# A minibinder against a DUF2493 domain protein

## The starting interface

The starting design was an 81-residue minibinder that lay across a strand and neighboring helices of its target, a DUF2493 domain-containing protein from Candidatus Cloacimonadota. Every structure and outcome here came from a prediction model, and none from the bench.

Target: MKLAVIGNKDFFGYKLFCKTISRHQNITTIISGGAPGTDAMAKRYAAENEIDFLEFPPQYDKFGPEAKHYRDRQIVDNCDMVLAFWDGNCEGTSYTIDYARKIKKKVIIKKIICQDVHI

Starting design: QEVSLNFVKSLEEFKKVISSPNFDLEEAEYRLDDLEDGYDYLLVYPKDGKKSKPRFKPLTEKERKELIKLLRKILKKRKSQ

This is the structural model for those sequences.
């Protein structure tokens, strides 16, 4: 399964991240956007578990102000499922969840709270 | 296709979907685990006259406990088949 991992840039709780993502035993590829926080933990987890990692950073030179939205759609278009770590307020994560809904991609959302953000 | 529990409009719709044969089993398991861990919300896409956006709808303690009981019952039956 190709798993897209998205979420808050201010989420650094690796213990909760690992507990959540490890429920998915058949991950062949982790797909992420190269941002801090959730994306960085996805990269770390992939490396530690010898899982293939595919990153879609924003391409500002090609897409200008829309680069982040194009990147978010690339992430969702290339996955089998989305796992989102979201506080309910992060707008970038909300955009990607909404896009995934619109194209009927499976989304699992783990709500994160302020205690998770710092640990 | 399985019906998603993550894009319902309300608690009423959530209950309707999990009572059907076609709901997503993994989404239901995640929801039960969150509720049992003390999270008291439901992800919804409430319909309005212009645009809908995802949000967390808070649940009362009574609603949370009721959902835990309902999900345990439904998931037990689905897993034993």
């Amino acid at each position: 399964m190709k798993l897209a991992v998205i979420g808050n840039k201010d989420f650094f709780g690796y213990k909760l991240f690992c507990k959540t993502i490890s429920r998915h035993q058949n991950i062949t590829t982790i797909i992420s956007g190269g941002a801090p926080g959730t994306d960085a933990m996805a990269k770390r987890y992939a490396a530690e578990n010898e899982i293939d990692f595919l990153e879609f950073p924003p391409q500002y030179d090609k897409f200008g102000p829309e680069a982040k939205h194009y990147r978010d759609r690339q992430i969702v278009d290339n996955c089998d499922m989305v796992l989102a770590f979201w506080d309910g307020n992060c707008e970038g994560t909300s955009y990607t969840i909404d896009y995934a809904r619109k194209i009927k991609k499976k989304v699992i959302i783990k709500k994160i709270i302020c205690q998770d953000v710092h640990i | 296709q399985e019906v998603s529990l993550n894009f319902v409009k309300s608690l009423e719709e959530f209950k309707k979907v999990i009572s059907s044969p076609n709901f997503d089993l993994e989404e239901a398991e995640y929801r039960l685990d969150d509720l049992e861990d003390g999270y008291d919300y439901l992800l919804v896409y409430p319909k309005d006259g212009k645009k809908s956006k995802p949000r967390f709808k808070p649940l009362t303690e009574k609603e949370r406990k009721e959902l835990i009981k309902l999900l345990r019952k439904i998931l037990k039956k689905r897993k034993s088949q």

The binder's second helix faced the target's Arg23, His24, Lys106, Ile108 and Lys110, combining acidic side chains with an aromatic at position 30. Its two strands covered the target's Trp86, Ile109 and Lys111, and its N-terminal loop reached Arg101 and Val107.

## Around the target's Lys106 and Val107

We began with E27P, at a helix glutamate that rested against the target's Ile108. Our calculations indicated that it strongly disfavored complex formation. No reliable pose emerged, probably because proline lacks a backbone amide hydrogen and disturbed the helix.

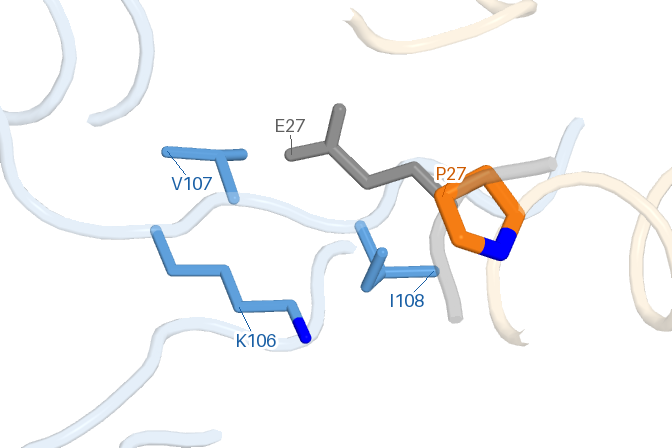
E27P near the target's Lys106, Val107 and Ile108, with the old side chain gray, the new one orange and target residues blue. The close-ups each come from a single predicted structure, whose polar contacts are dashed; the discussion ignores those that don't recur across predictions.

D24Q replaced a loop aspartate that formed a salt bridge with the target's Lys106. The mutant showed a large loss in predicted affinity and could not be docked with confidence. Glutamine is polar but neutral, so the charge likely mattered.

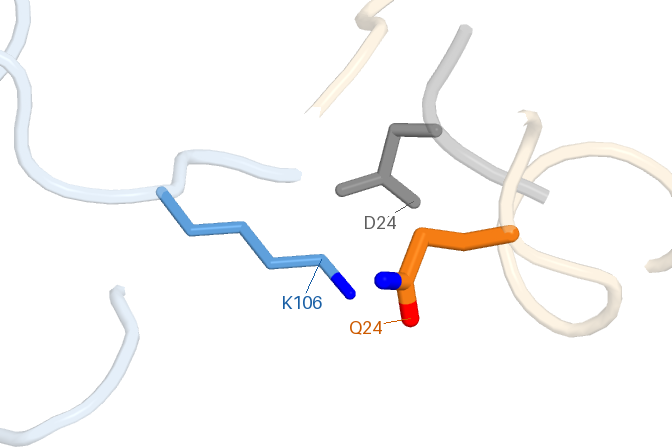
D24Q beside the target's Lys106.

Next came N6I, where asparagine hydrogen-bonded to the backbone of the target's Val107. Predicted affinity worsened. Isoleucine leaned on the target's Ile109, but that nonpolar contact apparently did not repay the lost bond. The starting sequence remained the working design.

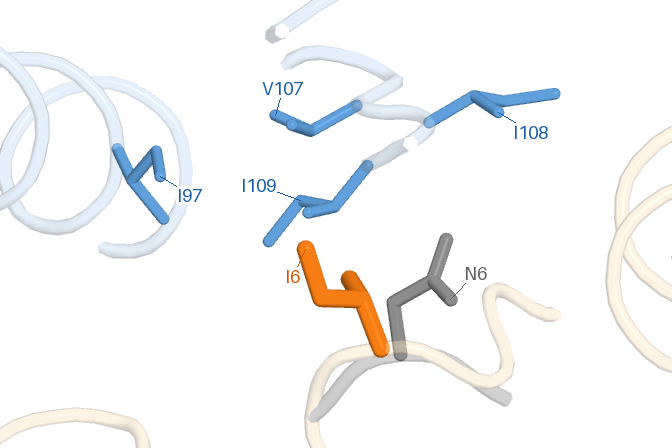
N6I with the target's Ile97, Val107, Ile108 and Ile109.

## The face around the target's Arg23

In Y30W+Y39G+P58K, the binder's Tyr30 had touched the target's Thr20, Arg23, His24 and Ile108, hydrogen-bonding to His24 and the Thr20 backbone. Tyr39 had touched the target's Ile113, and Pro58 had no lasting contact. Our calculations indicated that the trio favored complex formation, and it became the working design.

Trp30 kept the His24 bond and extended its packing to the target's Lys110, while Gly39 and Lys58 held no contacts. The binder's Asp34 and Asp37 gained salt bridges to Arg23 and Lys19, respectively, and Asp33 lost its bridge to Arg23. The broader ring may have helped, though this mutant could not separate the three substitutions.

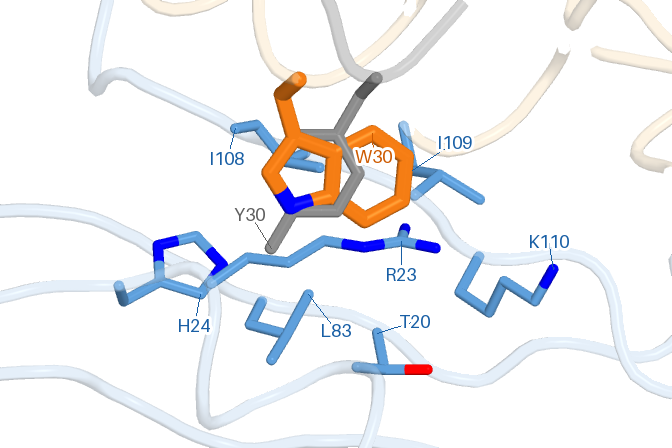
Y30W among the target's Thr20, Arg23, His24, Ile108 and Lys110.

D37S+L43F+F56Y involved three interface positions. Asp37 paired with the target's Lys19 and Arg23, Leu43 lay on Trp86 and Ile109, and Phe56 spanned Trp86, Asp87, Gly88, Ile109 and Lys111. Modelled affinity fell far below that of the working design, and no dependable pose remained. Lost charge, added bulk or both could have been responsible.

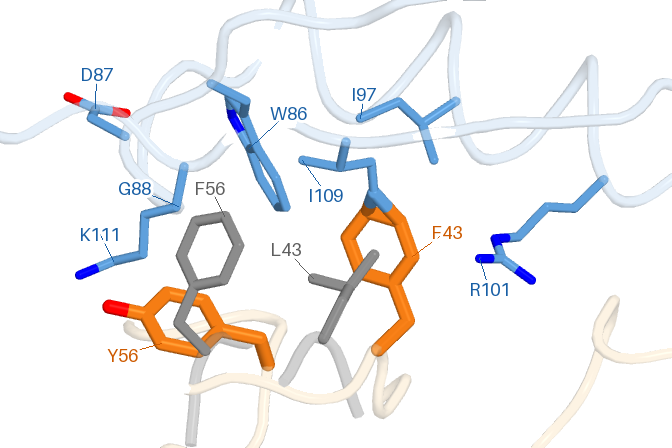
F56Y and L43F near the target's Trp86, Gly88, Ile109 and Lys111.

D33E lengthened an aspartate that now only leaned on the target's Arg23. Predicted affinity improved, and we carried the substitution forward. Glu33 formed a salt bridge with that arginine, presumably because the extra methylene brought its carboxylate within reach.

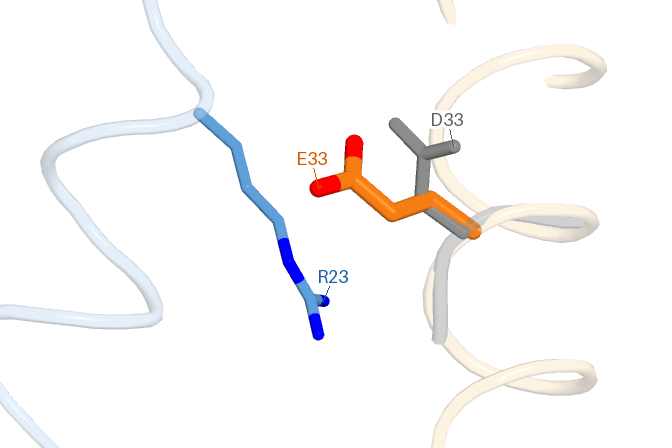
D33E beside the target's Arg23.

D37N turned the acid bridging the target's Lys19 and Arg23 into an amide. Our calculations indicated that this strongly disfavored binding. Asparagine only grazed both residues, and the binder's Trp30 lost its packing on Thr20 and His24. With the shape nearly unchanged, the missing charge was the likely cause.

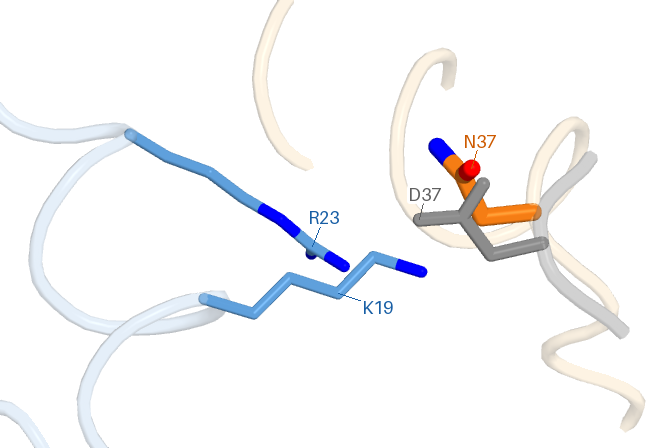
D37N facing the target's Lys19 and Arg23.

D37I put a hydrocarbon in place of the same bridging aspartate. Expected affinity dropped far below that of the working design. Isoleucine scarcely reached the target's Arg23, and neighboring helix contacts slipped. Neither a polar nor a nonpolar neutral residue seemed able to stand in for the acid.

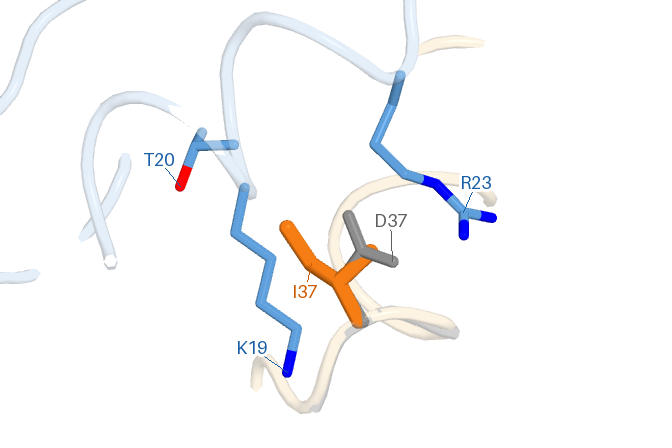
D37I near the target's Lys19, Thr20 and Arg23, with the old binder laid onto the new pose.

## The flanking loops and strands

In E2L+F7N+Y41F, the binder's Glu2 had no stable partner. Phe7 lay against the target's Arg101 and Val107, and Tyr41 touched Lys110 and Lys111 while hydrogen-bonding to the Lys111 backbone. Predicted affinity worsened sharply.

Leu2 stayed unengaged, Asn7 traded packing for a hydrogen bond to Arg101, and Phe41 kept only its packing on Lys111. The binder's Asn6 also lost its bond to Val107. Removing a ring and a hydroxyl together probably loosened the hold on the target's strand.

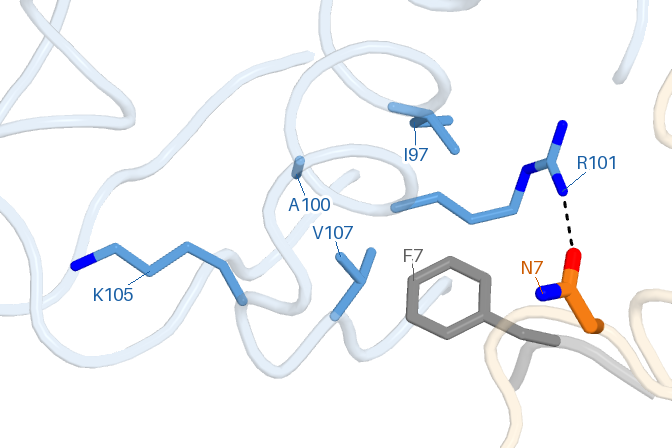
F7N with the target's Ile97, Arg101, Lys105 and Val107.

Before R31G+Y45W+F56L, the binder's Arg31 hydrogen-bonded to the backbone of the target's Ile109, Tyr45 rested on Arg101, and Phe56 covered the patch around Trp86. Our calculations indicated that the combination disfavored complex formation. Trp45 added the target's Ile97, but Gly31 made no contact and Leu56 lost Asp87 and Ile109. Those losses, perhaps with a more flexible helix, seemed to outweigh the gain.

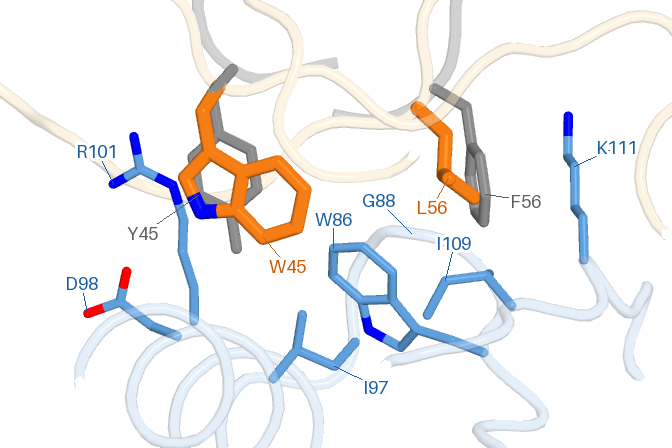
F56L and Y45W near the target's Trp86, Ile97, Arg101, Ile109 and Lys111.

D24L+D34E+F56Y altered that same phenylalanine and two acids: Asp24, paired with the target's Lys106, and Asp34, paired with Arg23 and Lys110. The mutant lost predicted affinity relative to the working design.

The pose shifted, and Leu24 merely brushed the target's Lys104. Glu34 gave up both salt bridges for contacts with Ile108 and the Ile109 backbone. Tyr56 kept the ring's contacts and added a bond to the Trp86 backbone, so the lost charge pairs were the likelier problem.

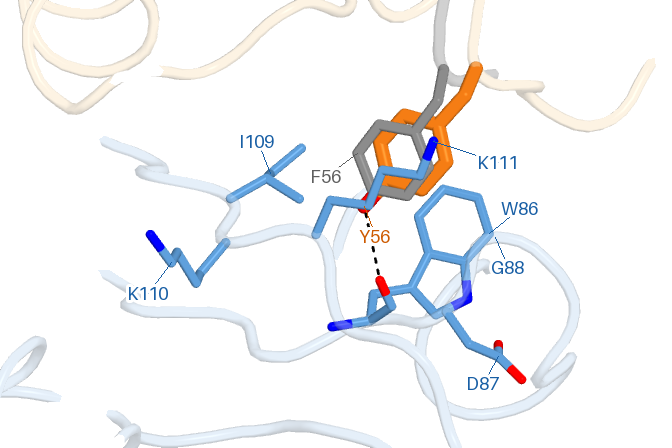
F56Y with the target's Trp86, Asp87, Gly88, Ile109 and Lys111.

D24L+E26D+K50R changed both acids paired with the target's Lys106, plus a loop lysine with no steady partner. Computed affinity worsened greatly. Asp26 kept its salt bridge but lost its packing, Leu24 hardly met Lys106, and Arg50 found no partner. The binder's Arg31 also lost its backbone bond. As with D24Q, removing the charge at position 24 was a plausible cause.

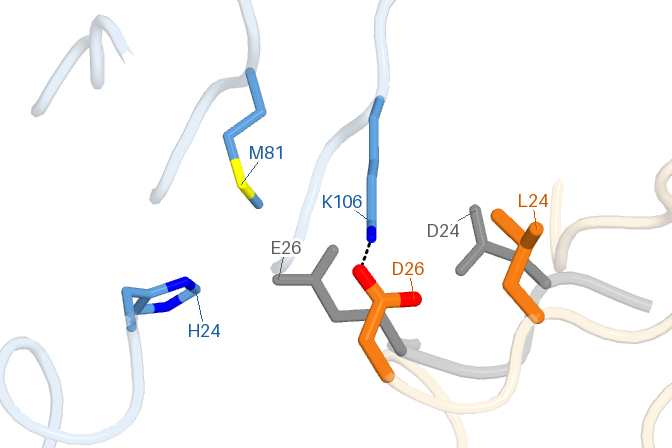
E26D and D24L near the target's His24, Met81 and Lys106.

## Around the target's Ile108 and Ile109

L43V shortened a strand leucine that touched the target's Trp86 and Ile109. Our calculations indicated that it favored complex formation, and the mutant became the working design. Valine retained only Ile109, which the binder's Pro54 now reached as well. A smaller, beta-branched side chain may have suited the strand and let the surfaces settle together.

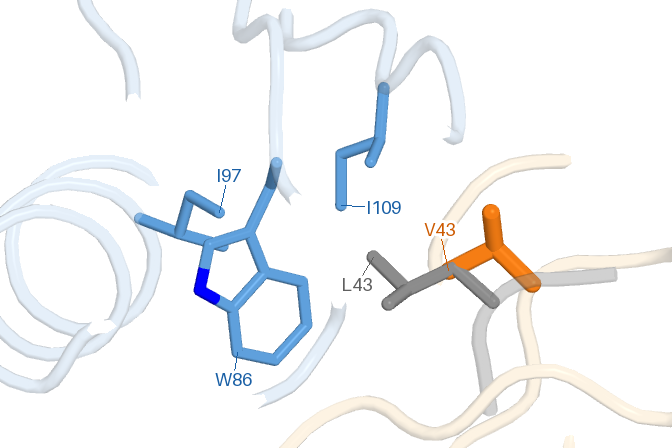
L43V with the target's Trp86, Ile97 and Ile109.

V43W then replaced that valine on the target's Ile109 with the largest side chain. The binder showed a large loss in modelled affinity. Tryptophan touched both Ile108 and Ile109, but the binder's Phe7, Trp30 and Arg31 each lost a contact. The bulky ring probably pushed its neighbors out of place.

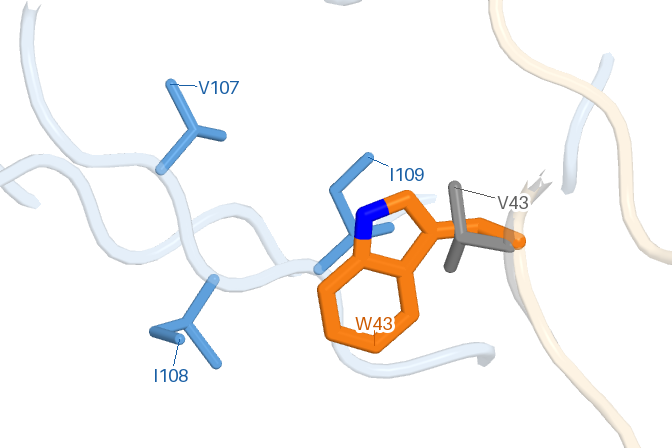
V43W beside the target's Val107, Ile108 and Ile109.

D40I changed a loop aspartate that had no lasting contact with the target. Predicted affinity worsened sharply, and the model could not place the binder reliably. Contacts did not explain this, though the aspartate may have supported the loop's shape.

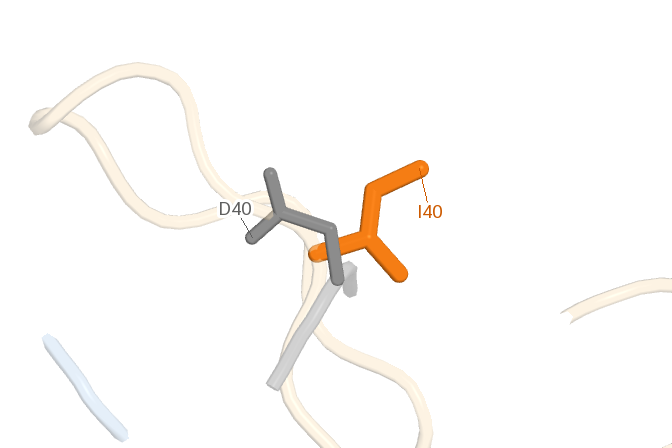
D40I laid onto the earlier design's pose, with no target residue close enough to be drawn.

W30Y restored tyrosine where tryptophan spanned the target's Thr20, Arg23, His24, Ile108 and Lys110 and hydrogen-bonded to His24. Our calculations indicated that it strongly disfavored complex formation. Tyrosine kept only Arg23 and Ile108, and the binder's Glu27, Arg31 and Asp34 also lost contacts. This lone reversal suggested that, in this background, the larger ring helped seat the whole helix.

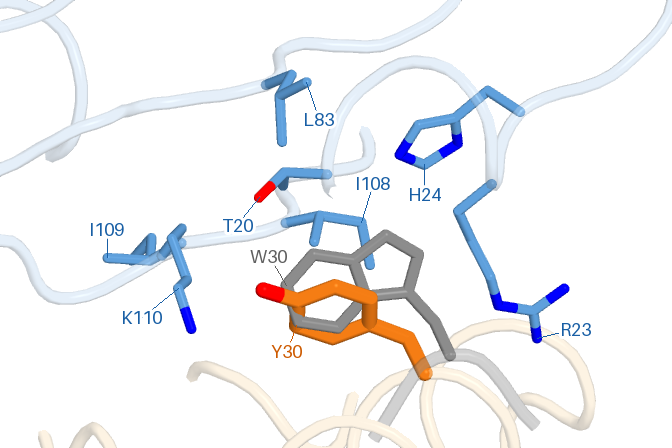
W30Y among the target's Thr20, Arg23, His24, Ile108 and Lys110.

## What the target wanted

The best design overall carried Y30W+D33E+Y39G+L43V+P58K. It was predicted to bind far better than the starting design, with a confidently modelled interface.

Final design: QEVSLNFVKSLEEFKKVISSPNFDLEEAEWRLEDLEDGGDYLVVYPKDGKKSKPRFKKLTEKERKELIKLLRKILKKRKSQ

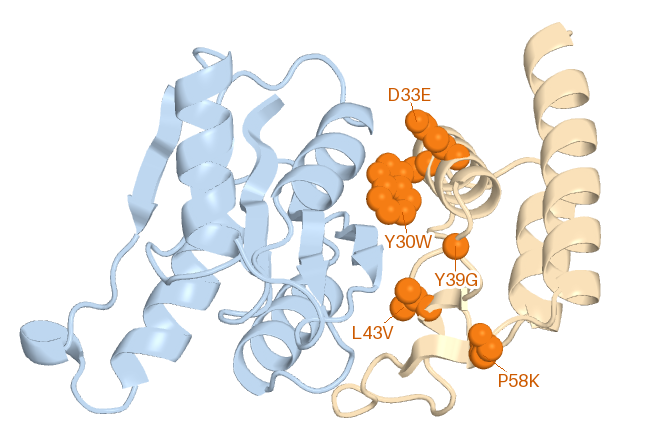
The final complex, with the target pale blue, the binder pale orange and side chains that differ from the start as orange spheres.

The predictions favored tryptophan at binder position 30, with acids along the target's basic surface: Asp24 and Glu26 at Lys106, Asp34 at Arg23 and Lys110, and Asp37 at Arg23. Glutamate was preferred at 33, although its salt bridge did not persist in the final model.

They also favored a compact valine at 43, against the target's Ile109, and asparagine at 6, bonded to the Val107 backbone. The binder's Arg31 and Tyr41 made further bonds to that strand's backbone, while Phe7 covered the target's Arg101 and Val107, and Phe56 the Trp86 patch. Those four positions changed only in combinations, so their individual importance was less certain.

The models argued against neutralizing position 24 or 37, putting proline at 27, crowding 43 or shrinking the ring at 30. They also disfavored isoleucine at 40, even though that position lay off the contact surface.